# Tuning a nanobody against a phage protein

The target is a phage protein from Streptomycetaceae, and the sequence used here may be just one domain of it. The binding site is built mostly from helices, with some help from loops.

Target sequence: MSLGTAHVSRALDVARDWKPPRDLPSERRSSFSIELARAQVWAGLMDDAFESLKAARRVAPQHTREHPWAREDTATLRRLKRADAEELTAFAAWIGAV

The binder is a nanobody of 122 residues. Numbering runs sequentially along each chain and follows no antibody scheme.

Starting design: QVQLVESGGGLVQAGGSLRLSCAASGSTSSILLIGWYRQAPGKQRELVAVIFSSGGTLYADSVEGRSTISSDNAKNTVYLQLSSLKPEDTAVYYCNALARGSGGYYYYEEYWGQGTQVTVSS

This is the structural model for those sequences.
């Protein structure tokens, strides 16, 4: 049983370090990071998932803000992180996750 | 629990093409991603391509431009189309699934198929 432990699939490791080509539209590059975050949440990798959501925002803030997966996963991360997580709380307010 | 069965391997001449299939069964709705890996004799297993449940894809540099990963969700099958094959592509190809485990939303498990041999002759 691996609840947020470091046994990360090799595919998730490679995807975390891979950057989409810069000549793709920013919405497509953001969507990659949003999709990666979804898989990371499902795998219990909460810190990695939040980094991926922040990457999506850096690339295409409006696209990320409007994306239902990004909002859902942000809300999930808030519920799972019981400790004070100031940055996550601010991100959740920004994306409209309750 | 997920079971994976690869097929489509075989002997092909350099420059040729093959389509590998990875048929998934069991708790397939819990799959987060499917990856193709390969292992040549005397080498470590290496990632080839990944498809996420959302449809996103990622390719290793060694096969970029020569491979396409895709899915047919109605058949619970993921395909790896290999083209412009070279002798160095000779390997056993494995599919791997990362899936949500039986311990709840925050547990994951990896499942591996038994592999399919691809041999590229010159």
């Amino acid at each position: 049983m691996s609840l947020g432990t470091a046994h990360v699939s090799r595919a998730l490791d490679v995807a975390r370090d891979w950057k989409p080509p810069r000549d793709l539209p920013s919405e497509r590059r953001s969507s990659f990071s949003i999709e990666l975050a979804r898989a990371q949440v499902w795998a219990g990798l909460m810190d990695d998932a939040f980094e991926s959501l922040k990457a999506a925002r850096r690339v295409a803030p409006q696209h990320t803000r409007e994306h239902p997966w990004a909002r859902e996963d942000t809300a999930t991360l808030r519920r799972l992180k019981r400790a004070d997580a100031e940055e996550l709380t601010a991100f959740a307010a920004w994306i409209g996750a309750v | 629990q997920v079971q994976l069965v690869e097929s489509g391997g075989g002997l092909v001449q350099a420059g040729g093409s093959l389509r590998l299939s990875c048929a998934a069964s069991g708790s397939t709705s819990s799959i987060l991603l499917i990856g193709w890996y390969r292992q040549a004799p005397g080498k470590q297993r290496e990632l080839v391509a990944v498809i996420f449940s959302s449809g996103g894809t990622l390719y290793a540099d060694s096969v970029e431009g020569r491979s396409t990963i895709s899915s047919d969700n109605a058949k619970n099958t993921v395909y790896l189309q290999l083209s412009s094959l070279k002798p160095e592509d000779t390997a056993v190809y494995y599919c791997n699934a990362l899936a949500r485990g039986s311990g709840g939303y925050y547990y994951y498990e990896e499942y591996w198929g038994q592999g399919t041999q691809v041999t590229v002759s010159s």

In the starting model, the nanobody's CDR2 loop sets Phe52 against the target's Phe32 and Leu36, Ser54 against Glu35, and Leu58 against Val14, Ala15, Trp18 and Phe32. Elsewhere, Leu32 in CDR1 meets target Ala39, framework Leu47 meets target Ala11 and Val14, and Tyr106 in CDR3 meets target Thr76.

Plausible as they may look, all the structures and binding effects here are computed, not measured. Each mutant carries one change to the nanobody and is compared with the current lead, which at first is the starting design.

## 1. Glu110Asn

Glu110, in CDR3, only grazes the target's His7. With Glu110Asn, the current lead is predicted to remain the better binder. The mutant cannot be placed reliably on the target. The change removes a negative charge, but so faint a contact does not explain the setback.

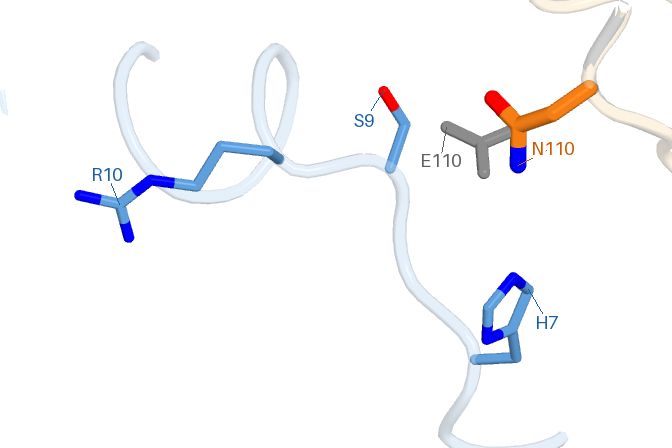
Glu110Asn overlaid on the earlier pose near target His7, Ser9 and Arg10, with the old side chain gray, the new one orange and target residues blue. The close-ups each come from a single predicted structure, whose polar contacts are dashed; the text counts only contacts that most of the models share.

## 2. Leu98Arg

Leu98, also in CDR3, has no consistent contact with the target. The Leu98Arg mutant is predicted to bind less strongly than the current lead. No dependable pose emerges, so the reason is open, though a long, charged arginine may fit poorly where a compact hydrophobic residue sat.

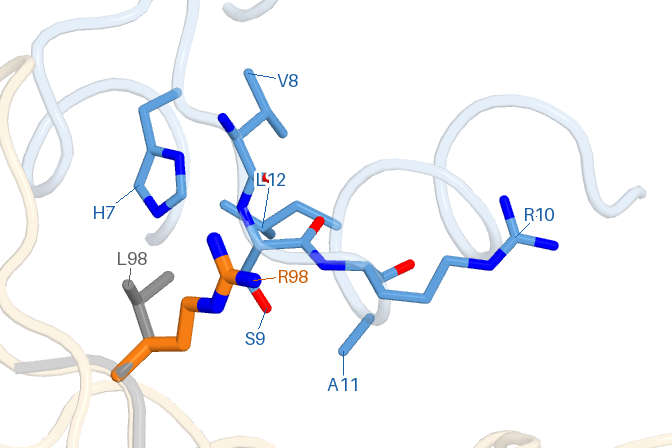
Leu98Arg overlaid on the earlier pose beside the target stretch from His7 to Leu12.

## 3. Leu33Asn

Leu33, in CDR1, brushes the target's Leu12. The takeaway for Leu33Asn is that predicted binding deteriorates. Again the model settles on no trustworthy arrangement. Asparagine is close to leucine in size but polar, so perhaps it makes a poor neighbor for the target's leucine.

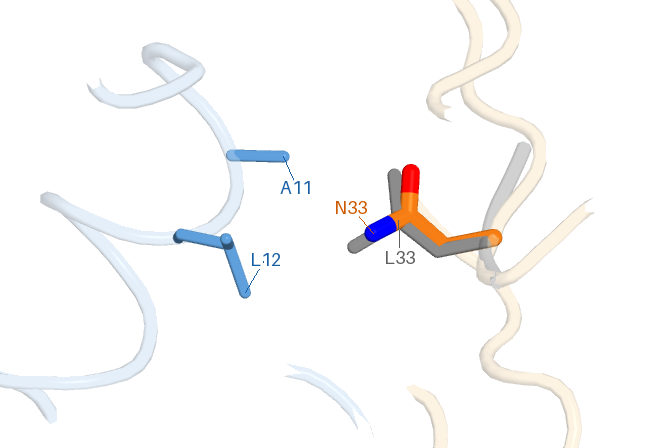
Leu33Asn overlaid on the earlier pose near target Ala11 and Leu12.

## 4. Phe52Val

Phe52, in CDR2, rests against the target's Phe32 and Leu36. With Phe52Val in place, modelled binding is weaker than for the current lead. The complex is too uncertain to read contacts from. Valine is still hydrophobic, but probably too short to cover the surface that the ring did.

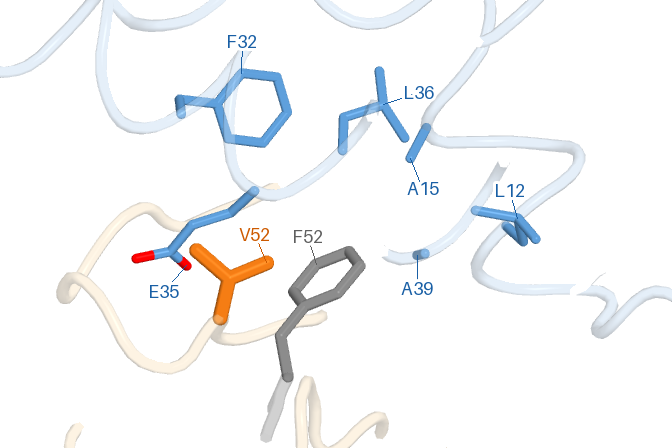
Phe52Val with target Leu12, Ala15, Phe32, Glu35, Leu36 and Ala39.

## 5. Ser54Ala

Ser54, in CDR2, lies against the target's Glu35 and hydrogen-bonds to it. The Ser54Ala mutant shows greatly improved predicted binding and becomes the current lead.

Ala54 gives up the hydrogen bond but stays against Glu35 and also touches target Trp69. The whole pose shifts. The nanobody's Tyr59 backbone now hydrogen-bonds to target Trp18, Arg100 meets target Trp42, and Tyr105 reaches target Leu80. Leu47 lets go of target Ala11, and Tyr106 of target Thr76. A methyl group plausibly suits the tryptophan better than a hydroxyl does, though much of the gain may come from the new seating.

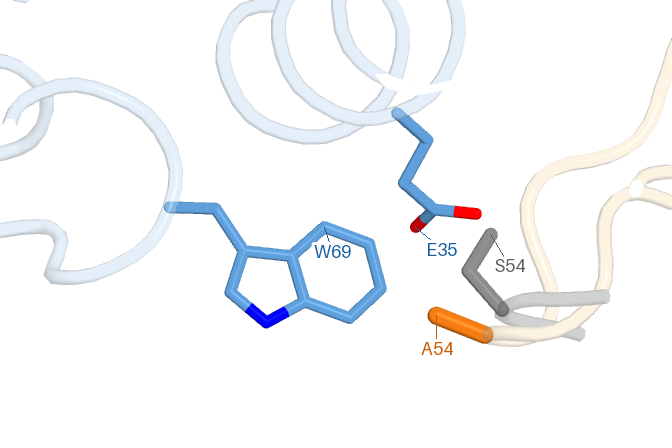
Ser54Ala with target Glu35 and Trp69.

## 6. Tyr105Pro

Tyr105, in CDR3, now spans the target's Val41, Trp42, Thr76 and Leu80. The Tyr105Pro mutant is expected to associate far less readily than the current lead.

Pro105 keeps only Trp42, although neighboring Tyr106 picks up Leu80. Phe52 loses target Ala39, and the hydrogen bonds from Tyr59 to target Trp18 and from Tyr108 to the target's Ser9 backbone disappear. Proline likely lacks the reach for this patch, and it may also constrain the loop.

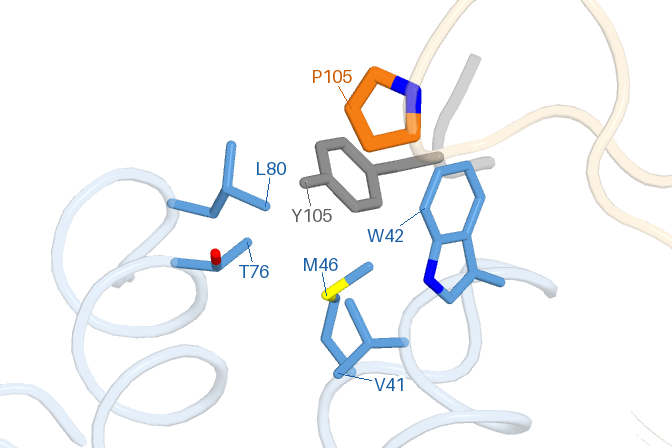
Tyr105Pro with target Val41, Trp42, Met46, Thr76 and Leu80.

## 7. Tyr106Gly

Next door in CDR3, Tyr106 leans on the target's Met46. With Tyr106Gly, the current lead is predicted to be outperformed, and this mutant takes over, carrying Ala54 with it.

Gly106 forms a backbone-to-backbone hydrogen bond with target Trp42. Meanwhile Leu32 leaves target Ala39, and Tyr108 loses its bond to the target's Ser9 backbone. With no side chain and more backbone freedom, glycine may let the loop settle closer to the target.

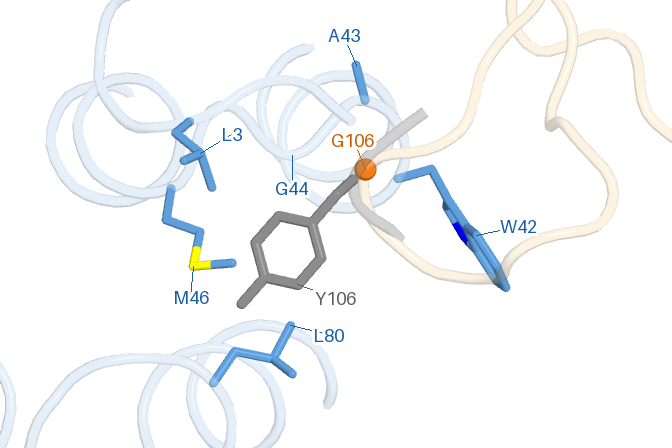
Tyr106Gly with target Leu3, Trp42, Ala43, Gly44, Met46 and Leu80.

## 8. Glu110Ser

In the current lead, Glu110 just skims the target's Ser9. The Glu110Ser mutant is predicted to bind about as strongly as the lead, and the change is not kept. Ser110 makes no lasting contact, which suggests that the glutamate is dispensable here. The contacts do not say why asparagine fared worse, and it was tested in a different design.

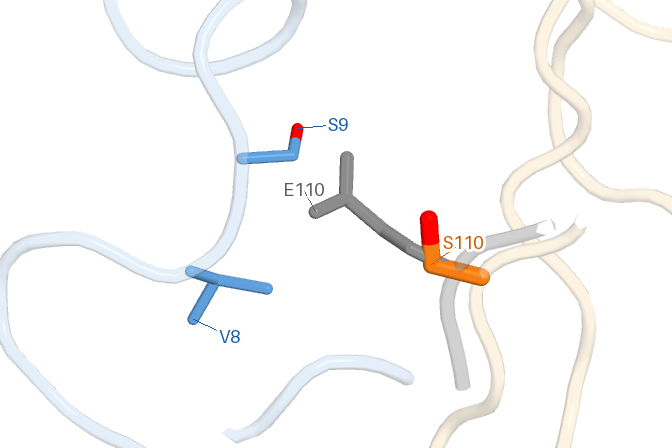
Glu110Ser near target Val8 and Ser9.

## 9. Tyr105Arg

Tyr105 still covers the target's Val41, Trp42, Thr76 and Leu80. For Tyr105Arg, the prediction is that binding deteriorates. Arg105 reaches Trp42 and Thr76 but misses Val41 and Leu80, and it brings a positive charge close to the target's Arg79. Lost hydrophobic contact and charge repulsion probably both count against it.

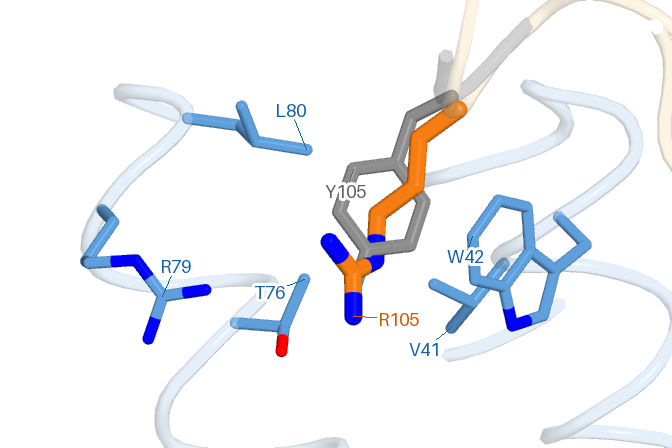
Tyr105Arg with target Val41, Trp42, Thr76, Arg79 and Leu80.

## 10. Tyr105Thr

Here the same tyrosine, lying across target Val41, Trp42, Thr76 and Leu80, gives way to a small, branched residue. With Tyr105Thr in place, computed binding is weaker than for the current lead.

Thr105 holds Val41 and Trp42 but loses Thr76 and Leu80. The nanobody's Leu32 regains target Ala39, and Tyr107 adds a backbone-to-backbone hydrogen bond with target Trp42. These gains apparently cannot make up for the missing ring.

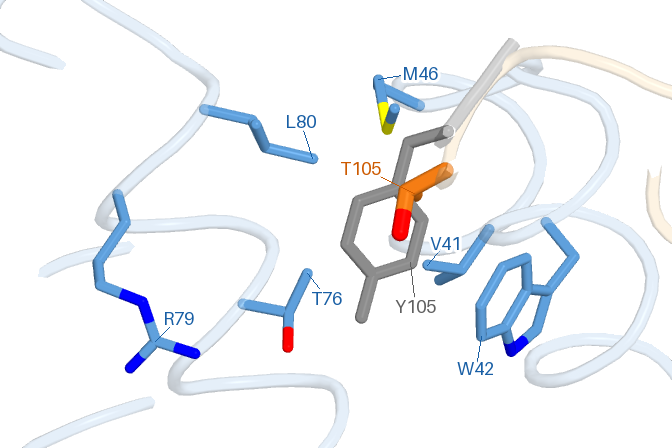
Tyr105Thr with target Val41, Trp42, Met46, Thr76, Arg79 and Leu80.

## 11. Tyr59Gly

Tyr59, in CDR2, hydrogen-bonds through its backbone to the target's Trp18. The Tyr59Gly mutant shows essentially unchanged predicted binding, and the lead keeps its tyrosine. Gly59 has only a glancing contact with Trp18, so neither the ring nor that hydrogen bond seems essential.

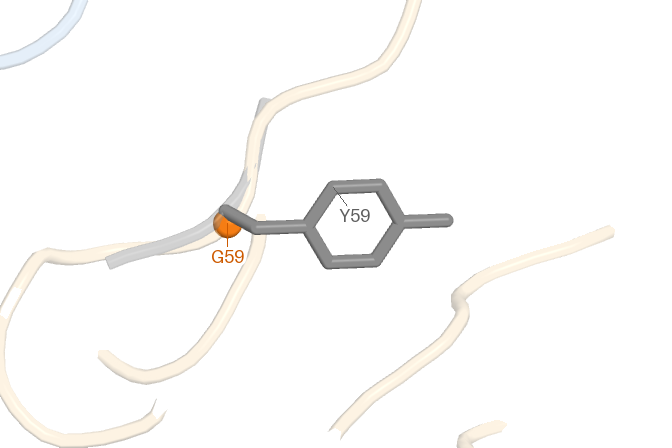
Tyr59Gly, with no target residue close enough to be drawn.

## 12. Leu33Tyr

Leu33 now nestles against the target's Ala11 and Leu12. The Leu33Tyr mutant is modelled as associating less readily than the current lead.

Tyr33 keeps both contacts and hydrogen-bonds to target Ser9, while the Gly55 backbone gains a bond to target Glu35. However, Val50 loses target Ala11, and Leu98 loses target Ser9 and Leu12. The larger ring may crowd its neighbors off the surface. Taken with the asparagine result, this suggests a spot suited to a medium-sized hydrophobic residue.

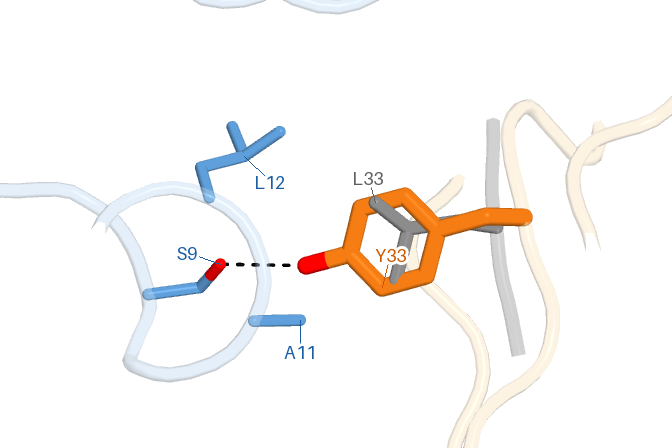
Leu33Tyr with target Ser9, Ala11 and Leu12.

## 13. Tyr105Ser

This change cuts the side chain bridging target Val41, Trp42, Thr76 and Leu80 down to a serine. Against Tyr105Ser, the current lead is predicted to be the better binder by a wide margin. Ser105 merely brushes Val41 and Leu80. It retains a hydroxyl, but presumably offers too little nonpolar surface for this patch.

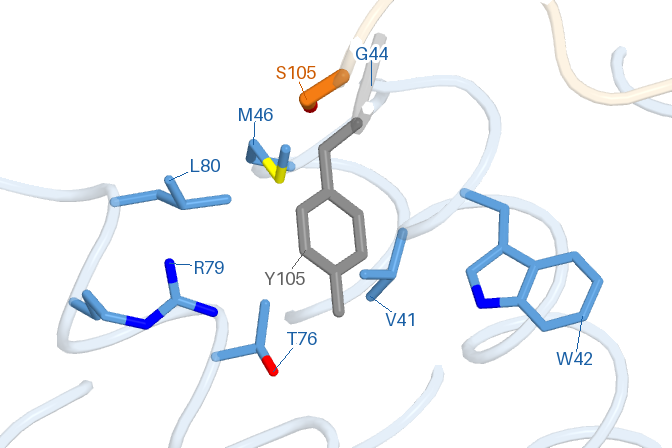
Tyr105Ser with target Val41, Trp42, Gly44, Met46, Thr76, Arg79 and Leu80.

## 14. Leu58Tyr

Leu58, in CDR2, sits among the target's Val14, Ala15, Trp18 and Phe32. The Leu58Tyr mutant is predicted to bind far less strongly than the current lead.

Tyr58 touches only Val14 and Trp18. Framework Tyr37 loses its hydrogen bond to the target's Ala11 backbone, and Tyr59 loses its bond to Trp18. A long, flat ring probably cannot enter this hydrophobic hollow as leucine does, and so disturbs the surrounding fit.

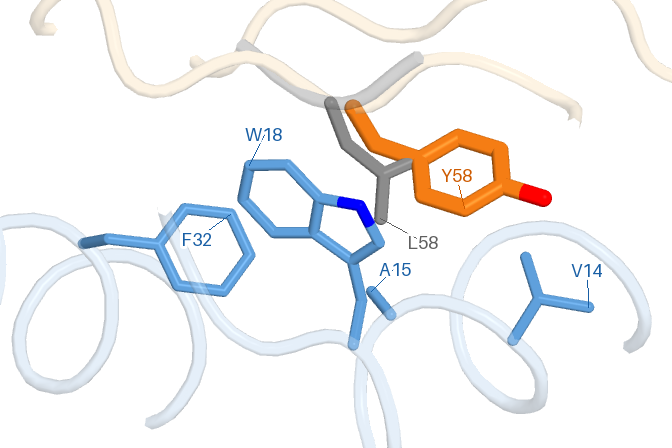
Leu58Tyr with target Val14, Ala15, Trp18 and Phe32.

## 15. Thr57Ala

Thr57, in CDR2, makes only light contact with the target's Trp18 and Phe32. The takeaway for Thr57Ala is that predicted binding holds steady, and the change is not carried forward. Ala57 grazes the same residues. The Gly55 backbone gains a hydrogen bond to target Glu35, while Leu58 slips off target Val14. The threonine side chain seems to contribute little.

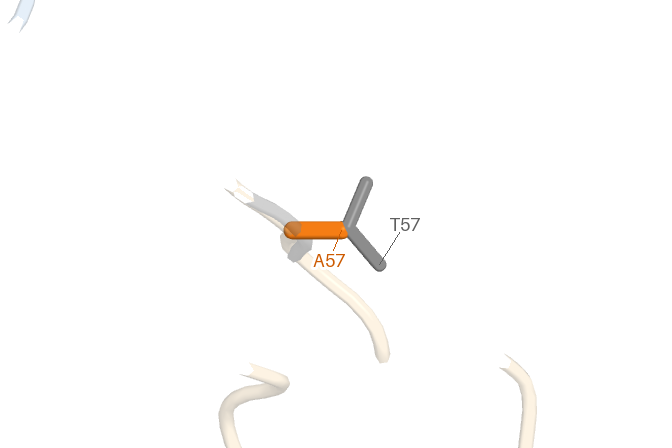
Thr57Ala, with no target residue near enough to appear.

## 16. Phe52Trp

In the current lead, Phe52 fits against the target's Phe32, Glu35, Leu36 and Ala39. With Phe52Trp in place, binding is expected to be weaker. Trp52 keeps Phe32 and Leu36 and picks up target Ala15, but loses Glu35 and Ala39. Since smaller valine also fell short, the site appears to prefer phenylalanine's particular size and shape.

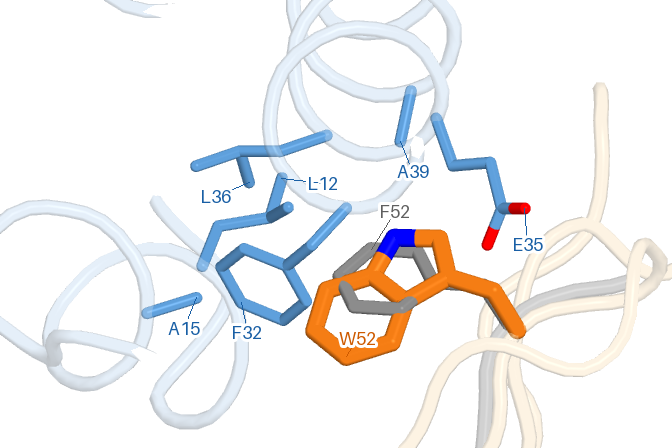
Phe52Trp with target Leu12, Ala15, Phe32, Glu35, Leu36 and Ala39.

## 17. Phe52His

Histidine offers another ring in place of the one that meets target Phe32, Glu35, Leu36 and Ala39. The Phe52His mutant shows sharply reduced predicted binding. No reliable pose is found, so any explanation is tentative, but a smaller, polar ring is probably a poor match for this largely hydrophobic surface.

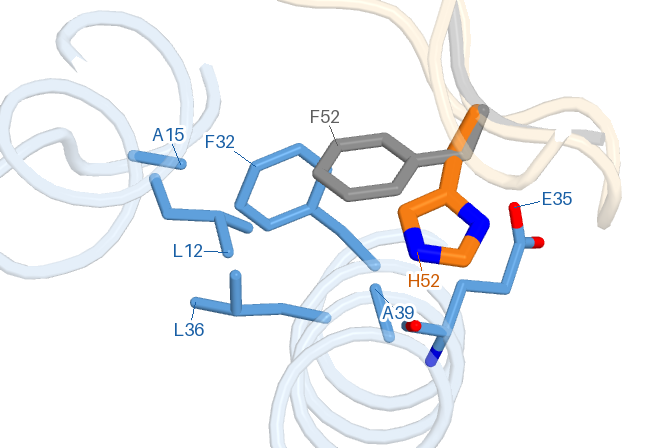
Phe52His overlaid on the earlier pose, with target Leu12, Ala15, Phe32, Glu35, Leu36 and Ala39.

## 18. Gly106Lys

Gly106 hydrogen-bonds, backbone to backbone, with the target's Trp42. The Gly106Lys mutant is predicted to associate less readily than the current lead. Lys106 keeps that bond and adds a contact with target Gly44, so the contacts alone do not explain the drop. With glycine ahead of both tyrosine and lysine, flexibility or a lack of bulk may be what matters.

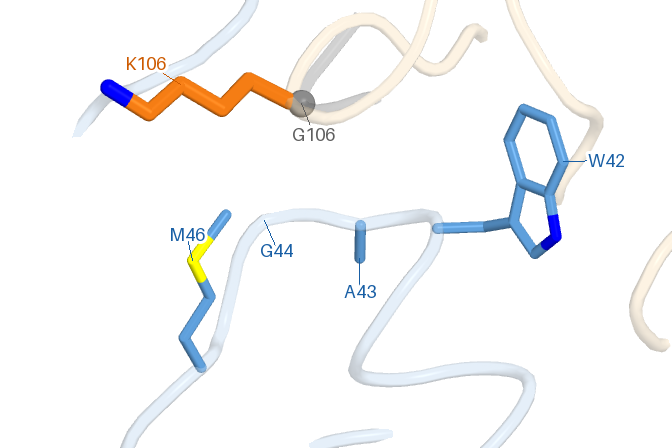
Gly106Lys with target Trp42, Ala43, Gly44 and Met46.

## 19. Tyr105Asn

A short amide replaces the ring that lies over target Val41, Trp42, Thr76 and Leu80. With Tyr105Asn, the current lead is expected to remain much the better binder. Asn105 retains only Leu80, although Tyr108 recovers its hydrogen bond to the target's Ser9 backbone. Like the other replacements here, asparagine covers only part of the patch, which is the likely problem.

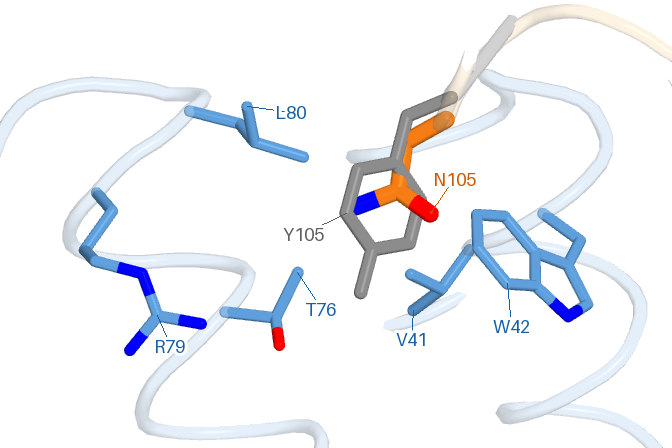
Tyr105Asn with target Val41, Trp42, Thr76, Arg79 and Leu80.

## The resulting design

The best design overall is Ser54Ala/Tyr106Gly. It is predicted to bind far better than the starting nanobody, and its interface is modelled with confidence.

Final sequence: QVQLVESGGGLVQAGGSLRLSCAASGSTSSILLIGWYRQAPGKQRELVAVIFSAGGTLYADSVEGRSTISSDNAKNTVYLQLSSLKPEDTAVYYCNALARGSGGYGYYEEYWGQGTQVTVSS

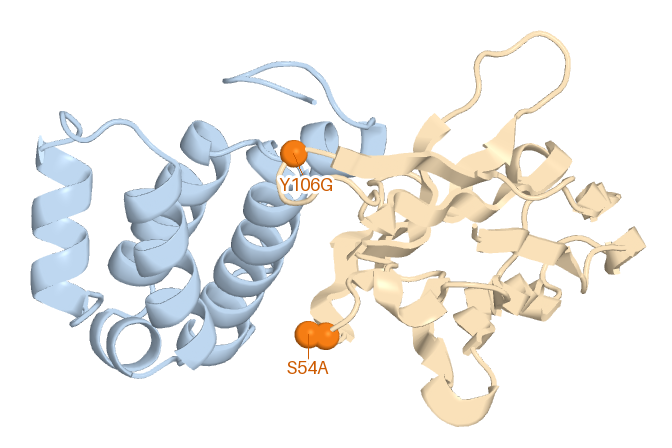
The whole final complex, with the target pale blue, the nanobody pale orange and the Ser54Ala/Tyr106Gly changes marked as orange spheres.

## What this target wants

The predictions favor well-fitted hydrophobic side chains at the heart of the interface. The binder's Phe52 covers target Phe32, Glu35, Leu36 and Ala39, and Leu58 fills the hollow formed by target Val14, Ala15, Trp18 and Phe32. Leu33 suits target Ala11 and Leu12, with Leu98 alongside on target Ser9 and Leu12. In CDR3, Tyr105 supplies a broad ring across target Val41, Trp42, Thr76 and Leu80 that no tested replacement matches.

At two other binder positions, the models favor small residues: alanine at 54, beside target Glu35 and Trp69, and glycine at 106, where the backbone pairs with target Trp42. Positions 57, 59 and 110 look more forgiving, accepting alanine, glycine and serine respectively without a predicted gain.

The predictions argue against larger rings at 33, 52 and 58, polar replacements at 33 and 52, shorter side chains at 52 and 105, and long side chains at 106. They also disfavor arginine at 98, and at 105, where it approaches the target's Arg79. On this surface, an added hydrogen bond does not appear to compensate for lost hydrophobic fit.